A single cysteine lay in the middle of the binding site, on a largely helical surface rich in leucine. The target was an ArsR/SmtB family transcription factor from Kocuria, possibly just one domain of it, and the binder was a nanobody of 116 residues. All structures and binding effects described here were computed, and none were measured.

Target sequence: MNRSLARPTPAEPVSSLTEVLSALGNPVRLAVVVEVATRGPLSPGEIQVGVAASTLSQHLGVLRRAGIIRQETVGLRRPCHLRRKELSAGFPGLLDCVLELAEGSH

Starting nanobody: EVQLVESGGGLVQAGGSLRLSCAASGSISSIALGGWYRQAPGKQRVVVASILSSGFTLYSNSVKGRFTISRDNAKNTVYLQMNSLKPEDTAVYYCWLLSLSGDSYWGQGTQVTVSS

Predicted complex (target, then binder):
Amino acid sequence: MNRSLARPTPAEPVSSLTEVLSALGNPVRLAVVVEVATRGPLSPGEIQVGVAASTLSQHLGVLRRAGIIRQETVGLRRPCHLRRKELSAGFPGLLDCVLELAEGSH
Amino acid sequence: EVQLVESGGGLVQAGGSLRLSCAASGSISSIALGGWYRQAPGKQRVVVASILSSGFTLYSNSVKGRFTISRDNAKNTVYLQMNSLKPEDTAVYYCWLLSLSGDSYWGQGTQVTVSS
Repeated sequence: MNRSLARPTPAEPVSSLTEVLSALGNPVRLAVVVEVATRGPLSPGEIQVGVAASTLSQHLGVLRRAGIIRQETVGLRRPCHLRRKELSAGFPGLLDCVLELAEGSH
Repeated sequence: EVQLVESGGGLVQAGGSLRLSCAASGSISSIALGGWYRQAPGKQRVVVASILSSGFTLYSNSVKGRFTISRDNAKNTVYLQMNSLKPEDTAVYYCWLLSLSGDSYWGQGTQVTVSS
């Protein structure tokens, strides 16, 4: 029986350039992105950017809605992943520029 | 066709200042992100400053406090004010612009030489 109904999980679209730049135009959110970029996938509790947990949660929401990060559930953890491949494909050079400059500014 | 015209480079003594300009000619939508890169002899091209459409700025540690990036949206122009120049700042400086339409452009580069 061929019900070739495989539904690949679609990659979430990256938001508009304006939304991405708005999300990156904040020192705390930049620090979050640098942490995830350099240390690999991190659950919220592993992200050390000097703000309260509720504040971090708000910033993670902004980054997620802008398509900069995604979260998944792995057991009891909810690691944040940087969507580097999608961002680089949609806006070549943007993420590299921002991350190169933001590294160490934290 | 969109072309970026860099100007303001040259030879300057250590401690001096230069102001680089990068103007987009042709039809370009508003600048979403502007950046200045540099490539010193024998080294890879690296970014030293960027400015987002919101005015938010970023600098590499090597230029922070000495360089100031700015923009004039009406002229589609990005500037780099370089103060307290050091011989280590000697490089070809390239501007890179990302438009709101998502297109990006490189300038041809302008030489900056800082003599001691």

Residues were numbered sequentially along each chain, not by an antibody scheme. At the start, the nanobody's CDR1 and CDR3 met the target's Leu17, with CDR3 also reaching Gly93, Leu94 and the cysteine, Cys97. CDR2 covered target residues from Leu21 to Leu30, plus Val98 and Leu101, while framework Val47 rested on the target's Cys97, Glu100 and Leu101. Each design made one mutation in the parent, the best nanobody up to that point.

## Design 1: position 53

The mutation was serine 53 to arginine, in CDR2, where the serine only grazed the target's Leu21. The modelled interface deteriorated sharply, and no reliable pose emerged. A long, charged side chain probably fitted poorly beside this leucine.

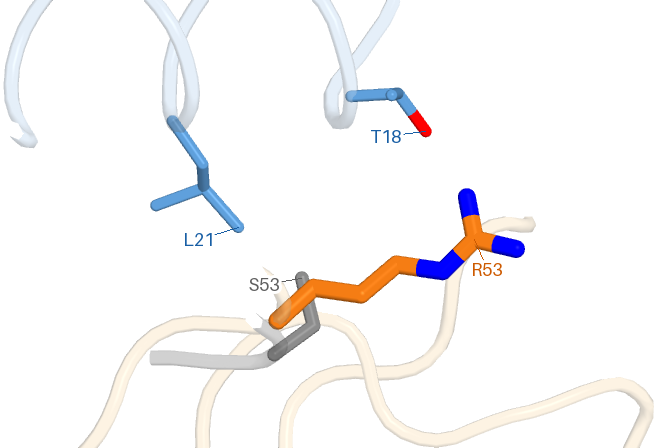
Serine 53 to arginine near the target's Thr18 and Leu21, with the old side chain gray, the new one orange and target residues blue. The close-ups each come from a single predicted structure, whose polar contacts are dashed; the discussion ignores those that don't recur across predictions.

## Design 2: position 58

CDR2's Leu58, which packed against the target's Leu30, Val98 and Leu101, was changed from leucine to phenylalanine. A large deterioration followed, leaving the modelled interface without a dependable pose. The rigid ring may have been too bulky for a space that suited a branched chain.

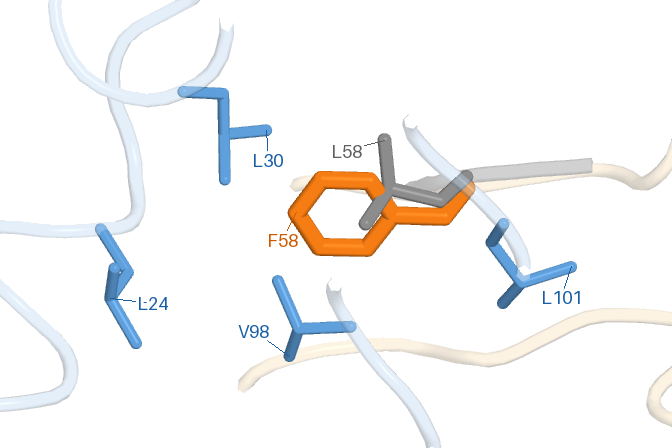
Leucine 58 to phenylalanine, overlaid on the parent's pose, with the target's Leu30, Val98 and Leu101.

## Design 3: position 102

Glycine 102 to leucine replaced a CDR3 residue that just brushed the target's Leu17. The modelled interface deteriorated badly, and the nanobody could not be placed with confidence. The loop may have needed glycine's flexibility or small size.

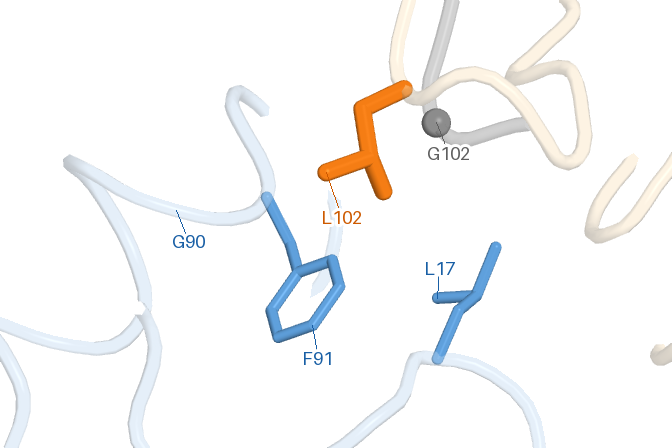
Glycine 102 to leucine beside the target's Leu17, Gly90 and Phe91.

## Design 4: position 99

Serine 99 to isoleucine altered another CDR3 residue in faint contact with the target's Leu17. The modelled interface improved, and this design became the parent. Isoleucine itself made no closer contact. Elsewhere, framework Asn61 gained a hydrogen bond to the backbone of the target's Gly104 and packed against its Ser105, while Val47 lost a backbone hydrogen bond to the target's Glu100. The benefit was presumably indirect, perhaps a shift in how the nanobody sat.

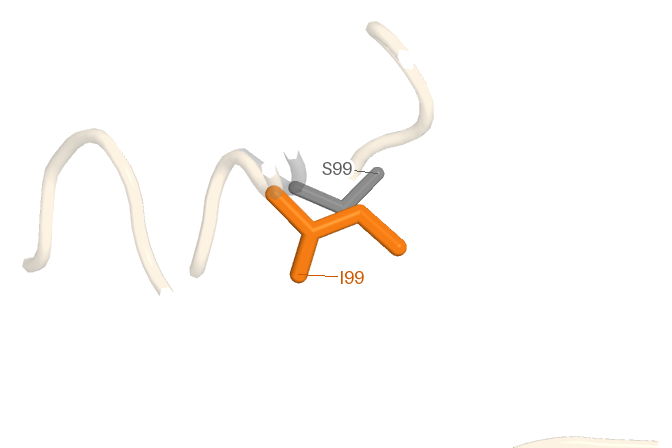
Serine 99 to isoleucine, with no target residue near enough to be drawn.

## Design 5: position 32

In CDR1, alanine 32 to glycine removed a methyl group that lay against the target's Leu17. This improved the modelled interface, and the mutation was carried forward alongside Ile99. Glycine only skimmed the target's Leu21, but the nanobody's Leu33 now packed on that residue and its Leu100 on the target's Leu17. Asn61 stopped packing against the target's Ser105. Trimming the side chain seemingly let two larger hydrophobic residues settle in.

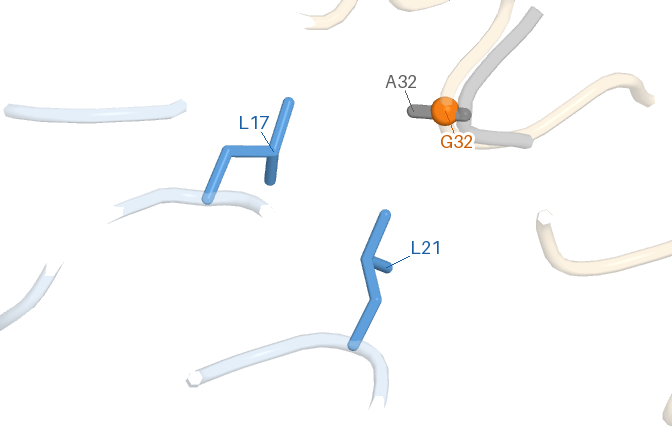
Alanine 32 to glycine with the target's Leu17 and Leu21.

## Design 6: position 33

Leucine 33 to phenylalanine changed the CDR1 residue now resting on the target's Leu21. The modelled interface deteriorated severely, with no trustworthy pose. As at position 58, an aromatic ring was probably too large.

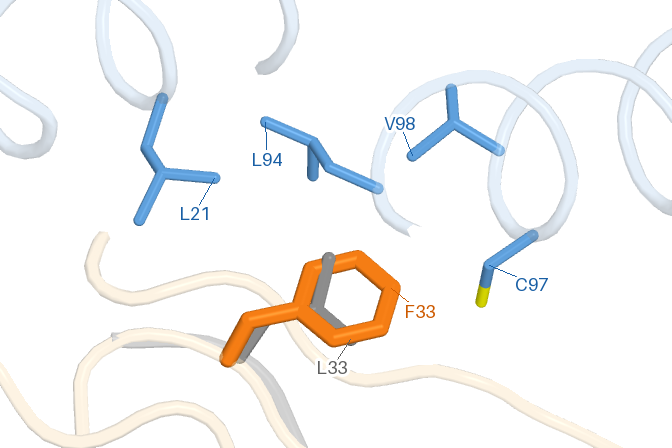
Leucine 33 to phenylalanine, overlaid on the parent's pose, among the target's Leu21, Leu94, Cys97 and Val98.

## Design 7: position 56

Phenylalanine 56 to tryptophan enlarged the CDR2 ring lying across the target's Gly25, Asn26, Pro27 and Leu30. The result was a steep deterioration of the modelled interface. Tryptophan touched the same residues, but the nanobody's Leu52 lost its packing on the target's Leu24, suggesting that the bigger ring displaced its neighbour.

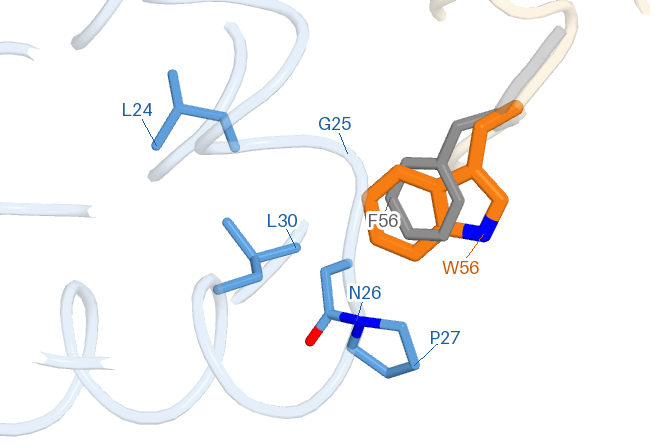
Phenylalanine 56 to tryptophan against the target's Leu24, Gly25, Asn26, Pro27 and Leu30.

## Design 8: position 102

Glycine 102 to glutamine put a polar side chain where glycine had scarcely reached the target's Leu17. The modelled interface deteriorated greatly and had no credible pose. Since leucine had also fared badly, size or backbone freedom seemed to matter more than polarity.

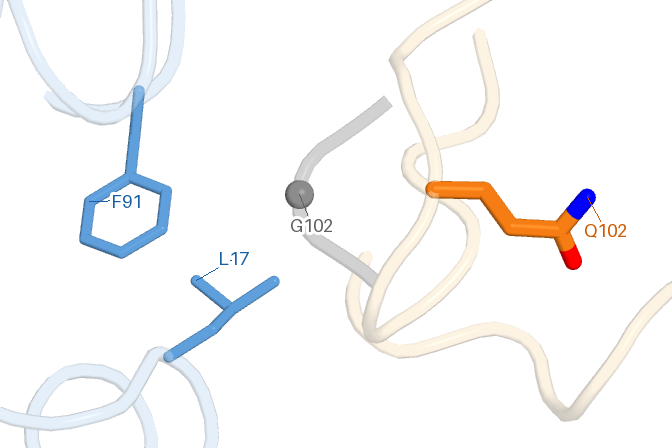
Glycine 102 to glutamine, overlaid on the parent's pose, near the target's Leu17 and Phe91.

## Design 9: position 50

Serine 50 to glycine shortened a CDR2 residue in light contact with the target's Cys97 and Leu101. The modelled interface was essentially unchanged, and the parent was kept. Glycine still grazed Leu101. The nanobody's Leu33 switched from the target's Leu21 to its Leu94 and Cys97, and Leu58 lost the target's Val98. These shifts may have balanced out, with the hydroxyl contributing little.

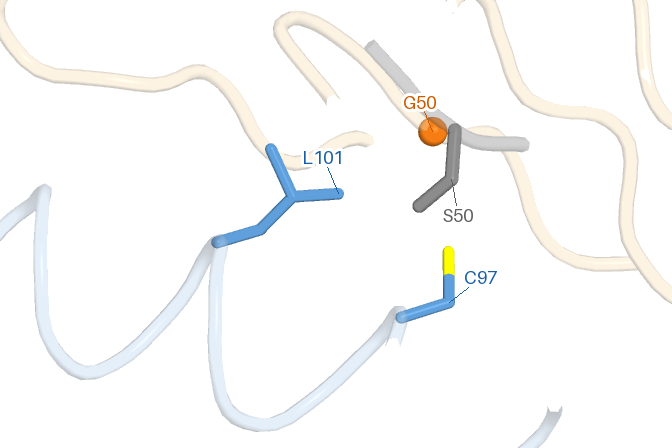
Serine 50 to glycine facing the target's Cys97 and Leu101.

## Design 10: position 100

The mutation leucine 100 to glutamine affected the CDR3 residue packed on the target's Leu17. The modelled interface deteriorated. Glutamine instead hydrogen-bonded to the target's Thr18, and the nanobody's Lys64 bonded to the target's Ser105. Exposed hydrogen bonds compete with water, and these apparently did not repay the lost hydrophobic contact.

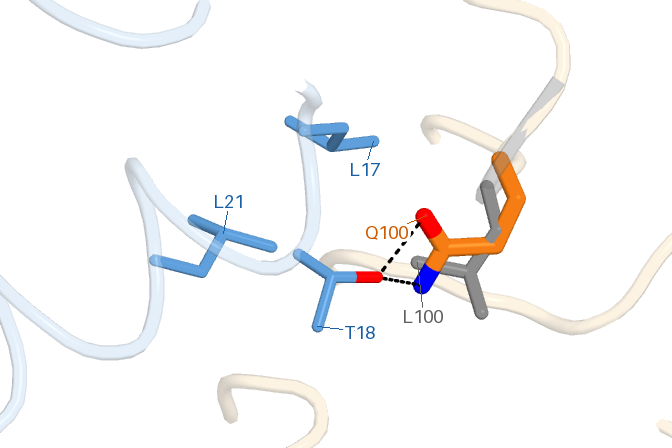
Leucine 100 to glutamine with the target's Leu17, Thr18 and Leu21.

## Design 11: position 33

Leucine 33 to glycine deleted the side chain that met the target's Leu21. There was a large deterioration in the modelled interface, and the pose became uncertain. Taken with the phenylalanine result, this suggested a space that needed filling but not overfilling.

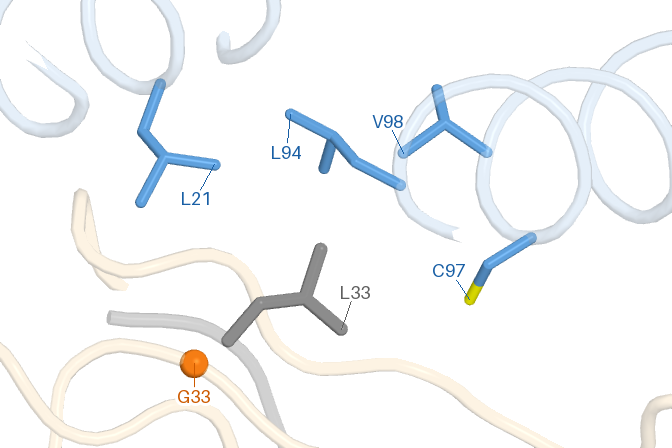
Leucine 33 to glycine, overlaid on the parent's pose, with the target's Leu21, Leu94, Cys97 and Val98.

## Design 12: position 58

Leucine 58 to tryptophan revisited the contact with the target's Leu30, Val98 and Leu101. The modelled interface deteriorated heavily, yielding no reliable pose. Both aromatic replacements thus pointed to limited room between the target's helices.

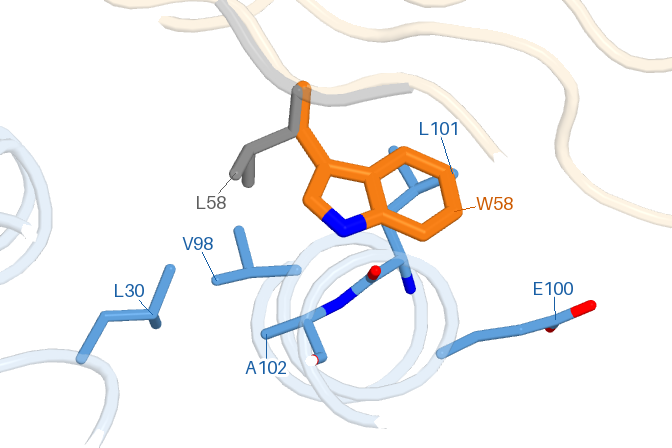
Leucine 58 to tryptophan, overlaid on the parent's pose, near the target's Leu30, Val98 and Leu101.

## Design 13: position 56

Phenylalanine 56 to asparagine exchanged the ring covering the target's Gly25 to Pro27 and Leu30 for a small amide. The modelled interface deteriorated sharply. Asparagine hydrogen-bonded to the backbone of Gly25 but lost the ring's packing. The nanobody's Leu33 and Leu52 both left the target's Leu21, though Leu33 picked up its Cys97. One hydrogen bond seemed a poor substitute for a broad, flat contact.

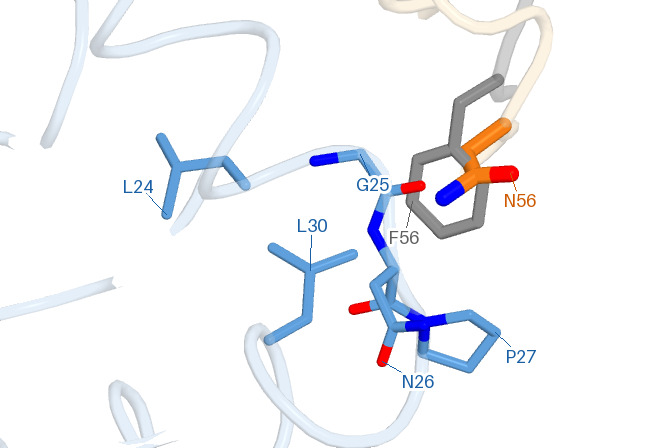
Phenylalanine 56 to asparagine beside the target's Gly25, Asn26, Pro27 and Leu30.

## Design 14: position 56

Phenylalanine 56 to tyrosine added a hydroxyl to the ring on that same target patch. The modelled interface deteriorated, though less than with tryptophan or asparagine. The contacts were unchanged and did not explain the loss, although partly burying a hydroxyl could have been costly.

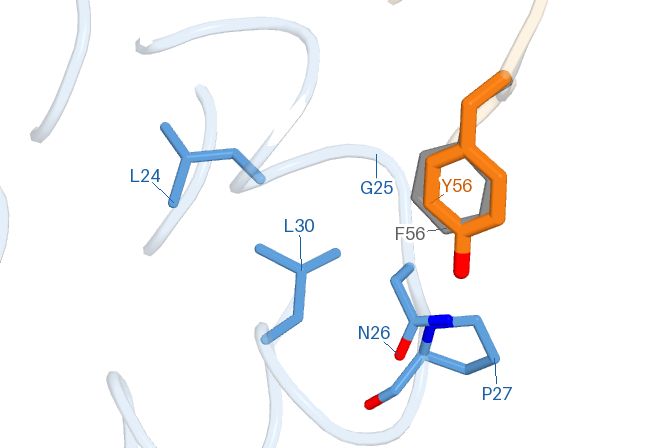
Phenylalanine 56 to tyrosine over the target's Gly25, Asn26, Pro27 and Leu30.

## Design 15: position 52

Leucine 52 to alanine cut back a CDR2 side chain nestled against the target's Leu21 and Leu24. A severe deterioration left the modelled interface with no convincing pose. Alanine was probably too short to reach both leucines.

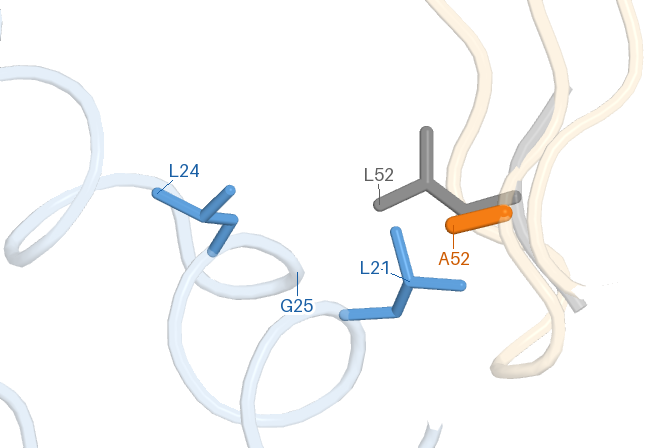
Leucine 52 to alanine with the target's Leu21, Leu24 and Gly25.

## Design 16: position 50

Serine 50 to aspartate introduced a negative charge where serine had lightly touched the target's Cys97 and Leu101. The modelled interface deteriorated greatly, and no pose was dependable. Glycine had been tolerated, so the likely problem was a carboxylate pressed against a nonpolar surface.

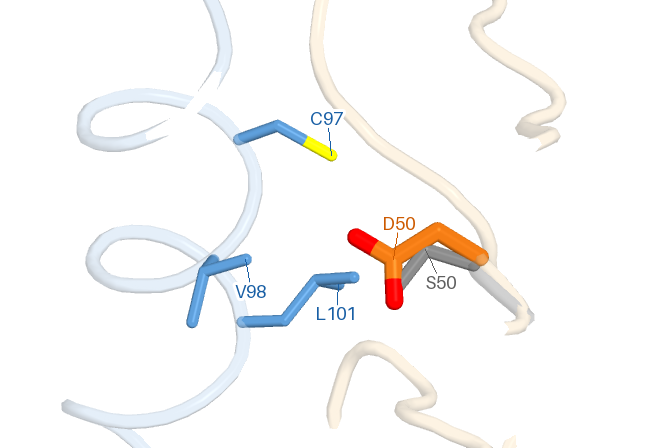
Serine 50 to aspartate, overlaid on the parent's pose, facing the target's Cys97, Val98 and Leu101.

## Design 17: position 53

Serine 53 to arginine was repeated in the parent carrying Gly32 and Ile99, where serine still only brushed the target's Leu21. Once more the modelled interface deteriorated steeply. This time arginine could be placed, but it merely grazed the target's Thr18, apparently adding bulk and charge without a useful partner.

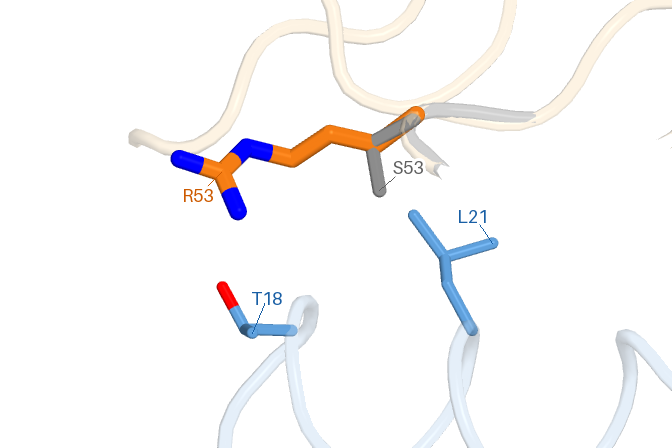
Serine 53 to arginine near the target's Thr18 and Leu21.

## Design 18: position 32

Glycine 32 to arginine put a long side chain where glycine had skimmed the target's Leu21. The modelled interface deteriorated drastically, without a reliable pose. Even alanine had done worse than glycine, so arginine probably had no room.

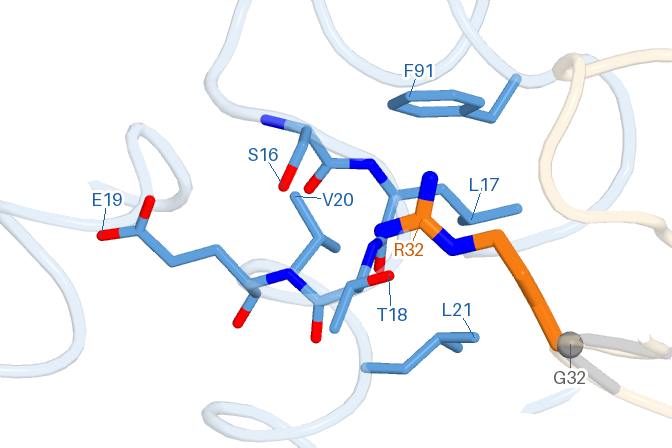
Glycine 32 to arginine, overlaid on the parent's pose, beside the target's Leu17, Thr18, Leu21 and Phe91.

## The final design

Design 5 was the best overall, combining serine 99 to isoleucine with alanine 32 to glycine. Its modelled interface was confidently predicted and greatly improved over the start.

Final nanobody: EVQLVESGGGLVQAGGSLRLSCAASGSISSIGLGGWYRQAPGKQRVVVASILSSGFTLYSNSVKGRFTISRDNAKNTVYLQMNSLKPEDTAVYYCWLLILSGDSYWGQGTQVTVSS

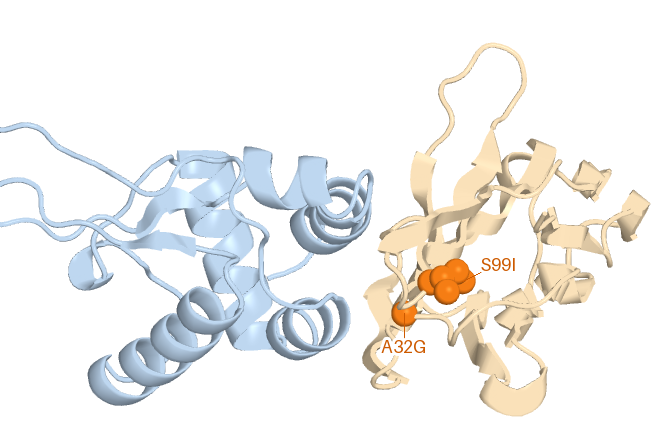
The final complex, with the target pale blue, the nanobody pale orange and the side chains that differ from the start as orange spheres.

The predictions favored closely fitted hydrophobic side chains on this target. Leucines at nanobody positions 33 and 52 covered the target's Leu21, with Leu52 also reaching Leu24. Leucine suited position 58, against the target's Leu30, Val98 and Leu101, and position 100, against its Leu17. Phenylalanine was preferred at 56, over the target's loop and Pro27. The nanobody's Val47, Asn61, Trp96 and Leu98 completed the interface but were never varied.

Around these contacts, the predictions favored glycine at nanobody positions 32 and 102, serine or glycine at 50, and isoleucine at 99, probably for an indirect effect. They disfavored aromatic rings at 33 and 58, shrinking 33 or 52, charge at 32, 50 or 53, and trading hydrophobic packing for a hydrogen bond at 56 or 100.